# Designing a nanobody against the PpiC domain of PrsA

The target is the PpiC domain of the foldase protein PrsA from Clostridium kluyveri.

Target sequence: PNKMHLAHILVKTEDEAKKVKKRLDDGEDFAKVAKEVSQDTASKDNGGDLGTVNYDNSGYDADFMAGALALKEGAISAPVKSSFGYHIIKCIK

Starting nanobody, numbered sequentially along the chain: QVQLVESGGGLVQVGGSLRLSCVVSGSDIDTYYMGWYRQAPGKRREMVADIDMDGNTIYAGSVKGRFTISRDNAKKTSYLQMNNVKPEDTGVYYCRLEGVRTYWGQGTQVTVSS

Here is the predicted structure of the unmutated complex.
Amino acid sequence: PNKMHLAHILVKTEDEAKKVKKRLDDGEDFAKVAKEVSQDTASKDNGGDLGTVNYDNSGYDADFMAGALALKEGAISAPVKSSFGYHIIKCIK
Amino acid sequence: QVQLVESGGGLVQVGGSLRLSCVVSGSDIDTYYMGWYRQAPGKRREMVADIDMDGNTIYAGSVKGRFTISRDNAKKTSYLQMNNVKPEDTGVYYCRLEGVRTYWGQGTQVTVSS
Repeated sequence: PNKMHLAHILVKTEDEAKKVKKRLDDGEDFAKVAKEVSQDTASKDNGGDLGTVNYDNSGYDADFMAGALALKEGAISAPVKSSFGYHIIKCIK
Repeated sequence: QVQLVESGGGLVQVGGSLRLSCVVSGSDIDTYYMGWYRQAPGKRREMVADIDMDGNTIYAGSVKGRFTISRDNAKKTSYLQMNNVKPEDTGVYYCRLEGVRTYWGQGTQVTVSS
């Protein structure tokens, strides 16, 4: 079965997500930005780290996973909308 | 690390009442859905009740009018009040915290005896 190691940063608006993406593209550390701004209190203090995710796993939001599955190792997504807000997703592996 | 701990399970007579609690550590719950699921031996885990971040609730048809889900965000706790229990309510009851990732508790056994 295929697996990914994912992290994410959750914010309320698309504009906030675009600013996060720009900070990351400018070289800021993903884990630091996640701890600073993420609205997902379950993961923010651990750098947004979600651990290993099996991508046939029904335990994750479908819109989130659709955005995550498009990523190659090391990539950081454009803003991905879900019912929880906007995500910036990193495929760590 | 997020953990969900259920309590309040046990033996209850048909027609009786039981209150289950689920305490969350490692996260606030304010912006999460919470729910209760149950699983009887040999059956699939089924939804019992769900409560969104605004307090709106959904119930399985088999428990509607008998069970009530509630939440206390300050205590990081969800409750399931089970009234007028029936033998078919027997099973392991699991707490669910739903955000981008879904978290589950380890479950608490409820046994309805006649």

The structures and changes in binding described here were all predicted by computation, not measured.

## G26V

Predicted engagement of the target waned with G26V. In the starting design, which served as the first template, G26 sat in the binder's CDR1 loop and only grazed the target's T41 and A42. The variant had no reliable pose, so its contacts could not explain the loss. Glycine allows backbone shapes that are difficult for valine, and the loop may have needed one.

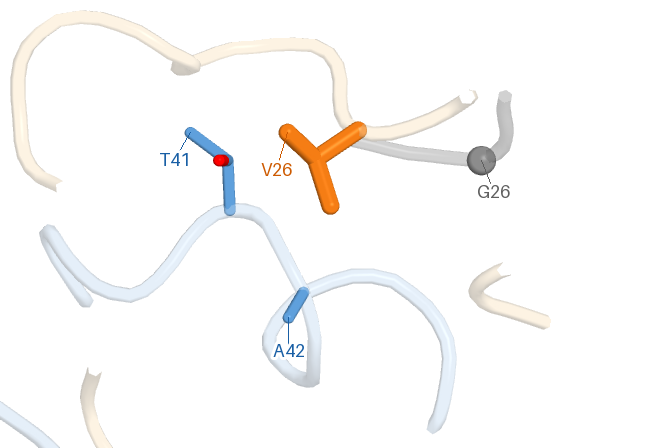
G26V laid onto the earlier design's pose near target T41 and A42, with the old side chain gray, the new one orange and target residues blue. In every panel, a dashed line is a polar contact in that particular model; the description keeps to bonds found in a majority of the models.

## S27Y

Relative to the template, S27Y weakened the modelled association. The binder's S27 had packed against the target's A42 and hydrogen-bonded to both T41 and the A42 backbone. With tyrosine, no convincing pose emerged. Its hydroxyl sits beyond a large ring, probably too far out to stand in for serine's.

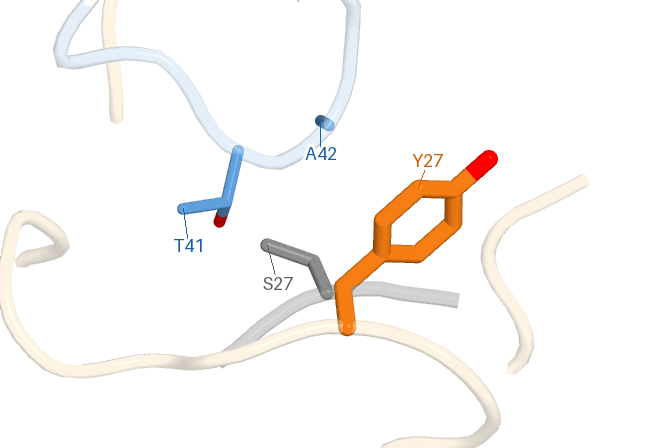
S27Y beside target T41 and A42.

## S27G

Under S27G, predicted affinity went down, and the complex could not be modelled with confidence. Glycine removed the side chain that had nestled against the target's T41 and A42. With both a larger and a smaller residue faring worse, this position seemed to call for a short hydrogen-bonding group.

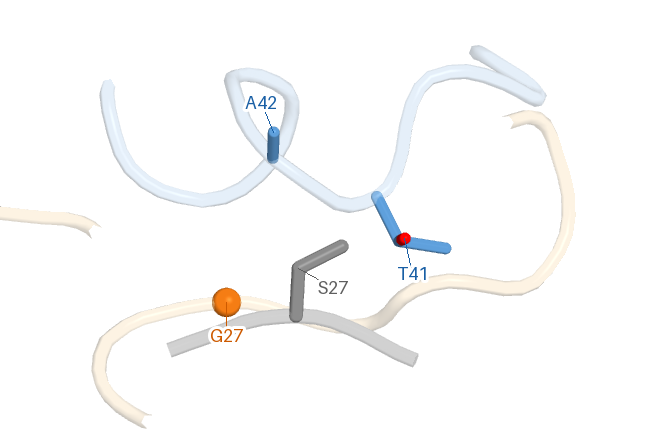
S27G beside target T41 and A42.

## Y32I

Computed binding was reduced after Y32I. Also in CDR1, the binder's Y32 had hydrogen-bonded to the target's D40 and to the backbone of T41 and A42. Isoleucine's side chain can make no such bonds, a likely reason for the loss, though the variant's pose was too uncertain to confirm it.

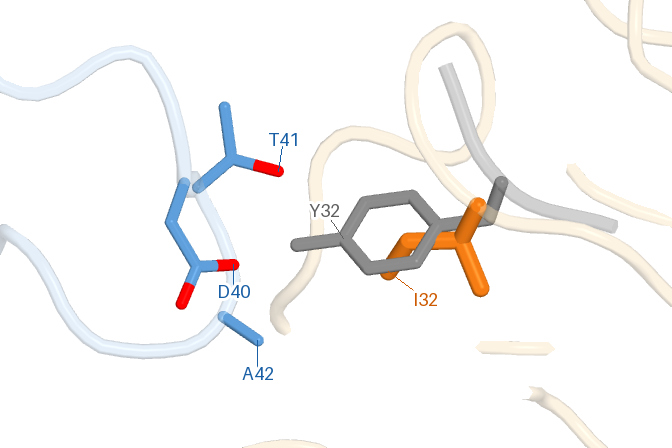
Y32I laid onto the earlier design's pose near target D40, T41 and A42.

## V100I

The V100I variant was predicted to bind worse. In the binder's CDR3, V100 had packed against the target's H8, F64 and H87 while making a backbone-to-backbone hydrogen bond with D61. Isoleucine adds just one carbon, yet it yielded no dependable pose. Valine may already have filled the available room.

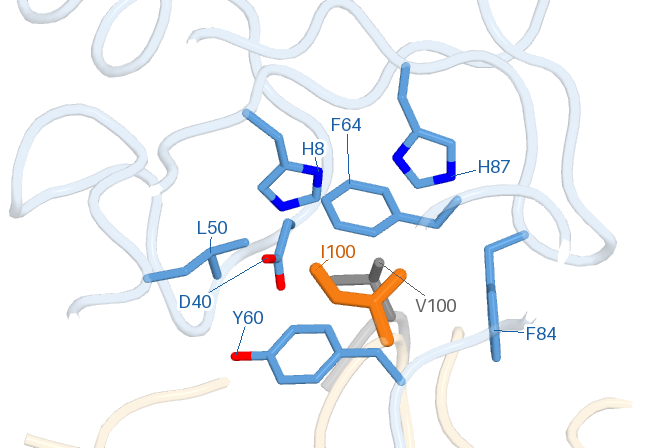
V100I among target H8, D40, L50, Y60, F64, F84 and H87.

## G26R

Versus the template, G26R was predicted to be the weaker binder. It replaced glycine's slight touch on the target's T41 and A42 with a long, charged side chain, and the pose became uncertain. Arginine and valine have little in common, which suggested that losing glycine was itself the problem.

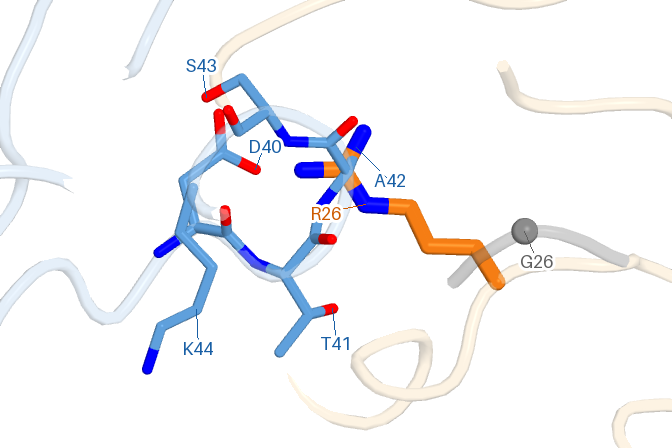
G26R laid onto the earlier design's pose near target D40, T41, A42, S43 and K44.

## Y32L

Modelled engagement fell with Y32L, and no trustworthy pose was found. Like isoleucine, leucine is hydrophobic but lacks tyrosine's reach and hydroxyl. The polar groups of the target's D40, T41 and A42 apparently needed a hydrogen-bonding partner, which neither branched side chain could supply.

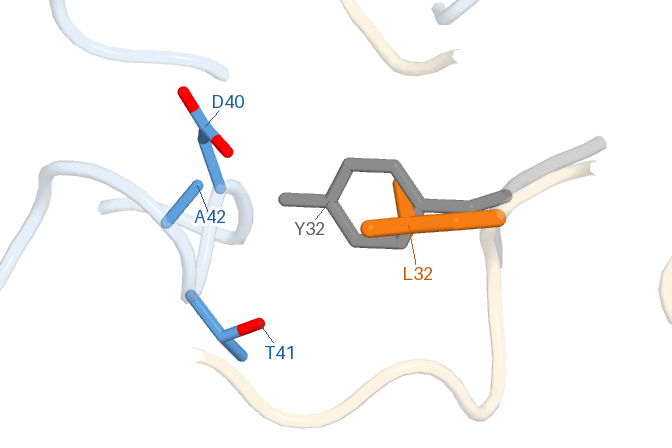
Y32L beside target D40, T41 and A42.

## T31N

T31N strengthened the predicted association and became the new template. At this CDR1 position, threonine and asparagine alike only brushed the target's Q39 and F84. The new contact appeared nearby, where the binder's D28 gained a hydrogen bond to the target's T41. The swap may therefore have helped indirectly, by adjusting how the loop sat.

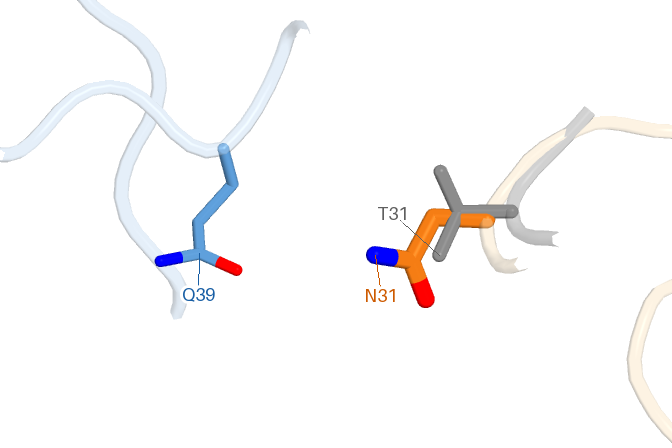
T31N beside target Q39.

## G26V with N31 in place

On the new template, G26V sent predicted affinity sharply down. Glycine had still made only glancing contact with the target's T41 and A42, and valine again left the binder without a credible pose. N31 had not made the loop tolerant of this swap.

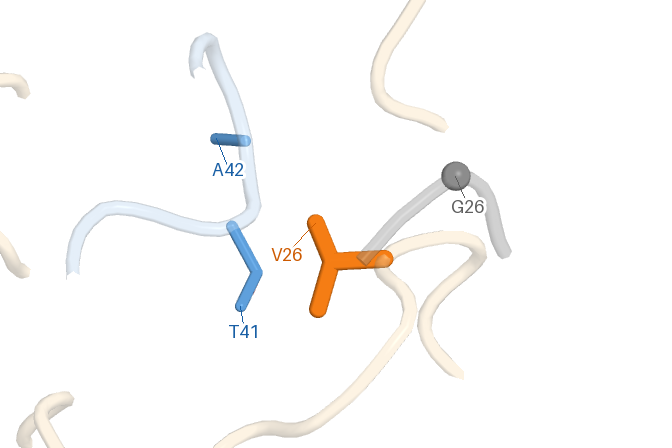
G26V beside target T41 and A42.

## Y33I

Computed binding improved after Y33I, and the swap was carried forward alongside N31. Both side chains packed against the target's F84, while the binder's D28 picked up a backbone hydrogen bond to T41, a contact also seen in the starting design. Tyrosine's full bulk was apparently unnecessary, and a smaller residue may have let CDR1 settle more comfortably.

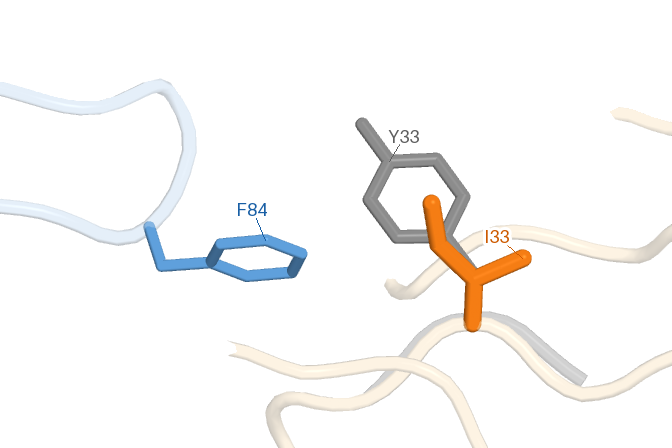
Y33I beside target F84.

## E98R

The E98R variant was predicted to bind better, so R98 joined N31 and I33 in the template. Glutamate at this CDR3 position had just skimmed the target's F84, and arginine lightly touched both F84 and D61. Trading a negative charge for a positive one near an aspartate plausibly helped, although no salt bridge appeared.

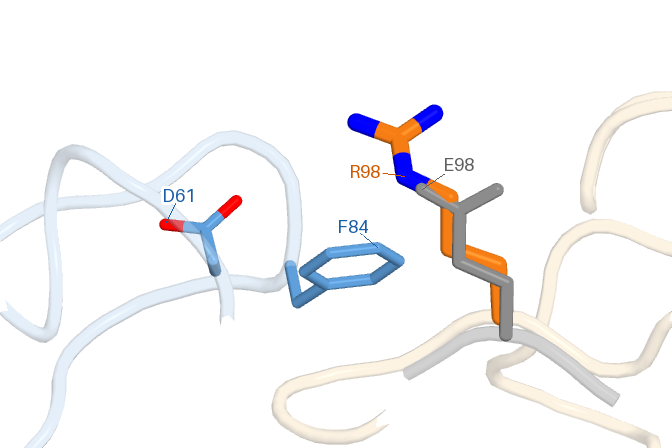
E98R beside target D61 and F84.

## G26V with N31, I33 and R98 in place

Against this template, G26V was predicted to be a far weaker binder. This time there was a pose to inspect. Where glycine had grazed the target's T41 and A42, valine grazed only T41.

The larger changes were next door. The binder's S27 lost its hydrogen bonds to T41 and the A42 backbone, along with its packing on A42. The binder's D28 gained a bond to the T41 backbone but came close to the target's D40, putting two negative charges together. Glycine's value seemed to lie in positioning its neighbors.

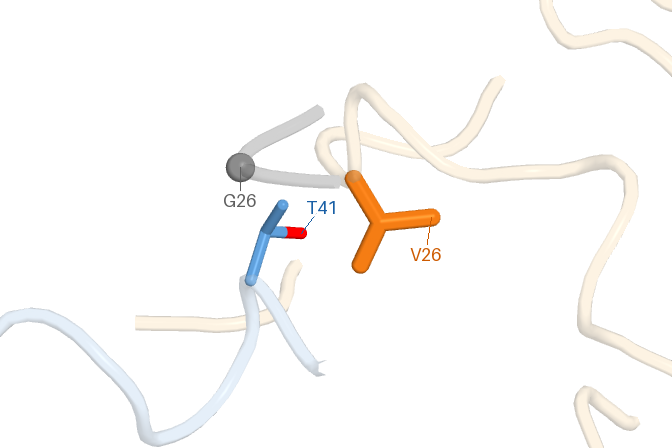
G26V near target T41, with the old binder laid onto the new pose.

## V100I with N31, I33 and R98 in place

Predicted engagement dropped steeply with V100I. In this template, valine packed against the target's H8, L50, F64 and H87. Isoleucine kept the first three and the backbone bond with D61, and added packing on Y60 and D61, but it lost H87. The larger residue seemed to sit differently in a snug pocket, and its new contacts did not compensate.

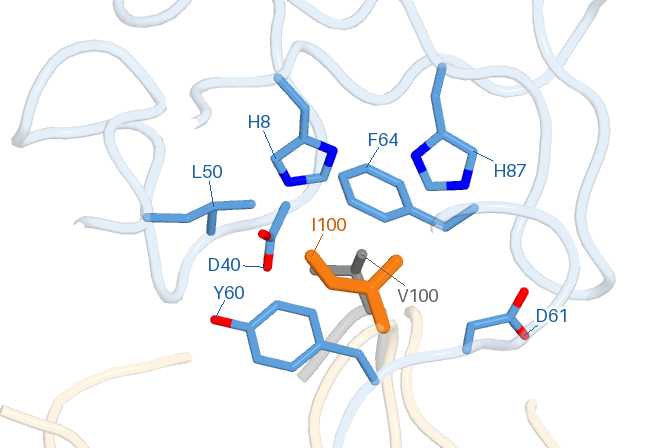
V100I among target H8, D40, L50, Y60, D61, F64 and H87.

## R101K

R101K left the modelled association about the same, and the template kept arginine. Both CDR3 side chains packed against the target's Y60. Each offers a long carbon stretch with a positive tip, so that contact apparently did not depend on arginine's particular head group.

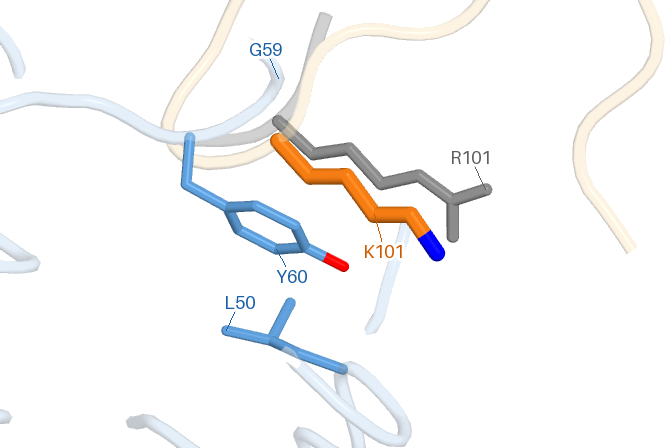
R101K beside target L50, G59 and Y60.

## D30T

Under D30T, predicted affinity held roughly steady, and the swap was not kept. Neither aspartate nor threonine at this CDR1 position made lasting contact with the target, which probably explains why removing the charge mattered so little.

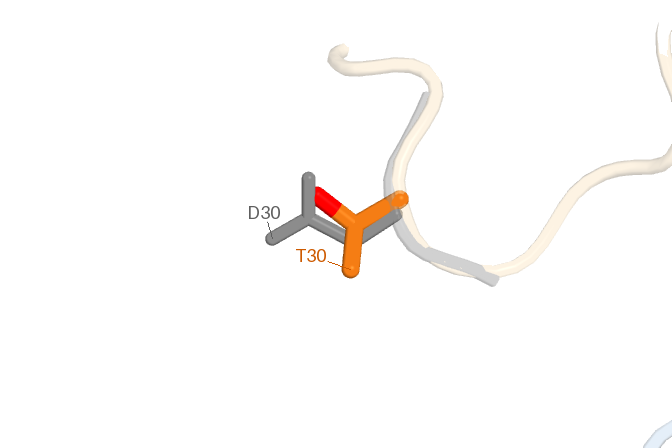
D30T, with no target residue close enough to be drawn.

## I33H

Computed binding was essentially unchanged after I33H, so isoleucine stayed. Histidine packed against the target's F84 as isoleucine had. The two differ in shape and polarity but are both smaller than the original tyrosine, hinting that size mattered more here than exact chemistry.

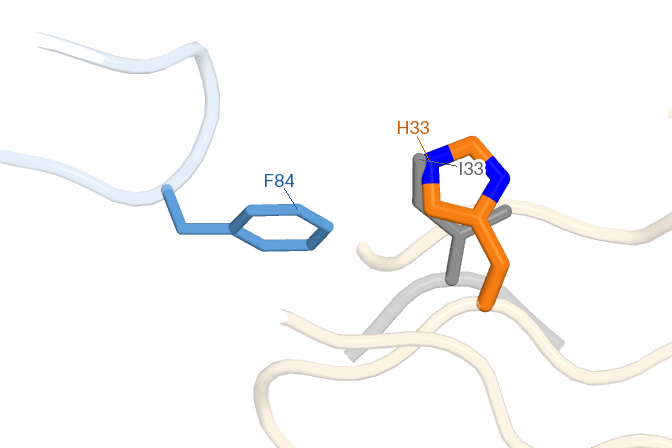
I33H beside target F84.

## The final design

The best design combined T31N, Y33I and E98R. It was predicted to bind far better than the starting nanobody, with moderate confidence in the modelled interface.

Final sequence: QVQLVESGGGLVQVGGSLRLSCVVSGSDIDNYIMGWYRQAPGKRREMVADIDMDGNTIYAGSVKGRFTISRDNAKKTSYLQMNNVKPEDTGVYYCRLRGVRTYWGQGTQVTVSS

In this model, the binder's N31 hydrogen-bonded to the backbone of the target's Q39, and M53 in CDR2 joined I33 against the target's F84.

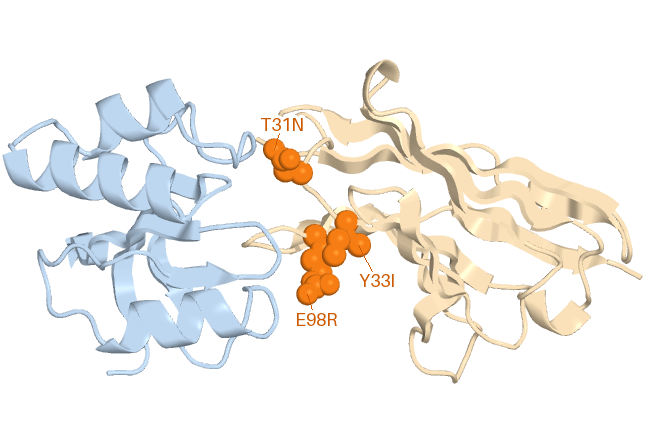
The final complex, with the target pale blue, the binder pale orange and side chains that differ from the start as orange spheres.

## What this target wants from a binder

The predictions favored precise hydrogen bonding to the target's D40, T41 and A42. On the binder, that meant a small hydroxyl at S27, tyrosine at 32, and glycine at 26, probably to shape the loop. D28 added bonds to T41, while V2 and Y103 packed on A42, though none of those three was varied.

In CDR3, the models favored valine at 100 for the pocket formed by the target's H8, L50, F64 and H87, with backbone bonds from the binder's V100 and T102 to the target's D61 and G59. Either arginine or lysine at 101 suited the target's Y60.

Predicted gains came around these anchors: asparagine at 31, a medium-sized residue at 33 against the target's F84, and arginine rather than glutamate at 98 near its D61. The predictions argued against replacing G26, resizing S27, putting an aliphatic residue at 32, or enlarging V100 by even one carbon.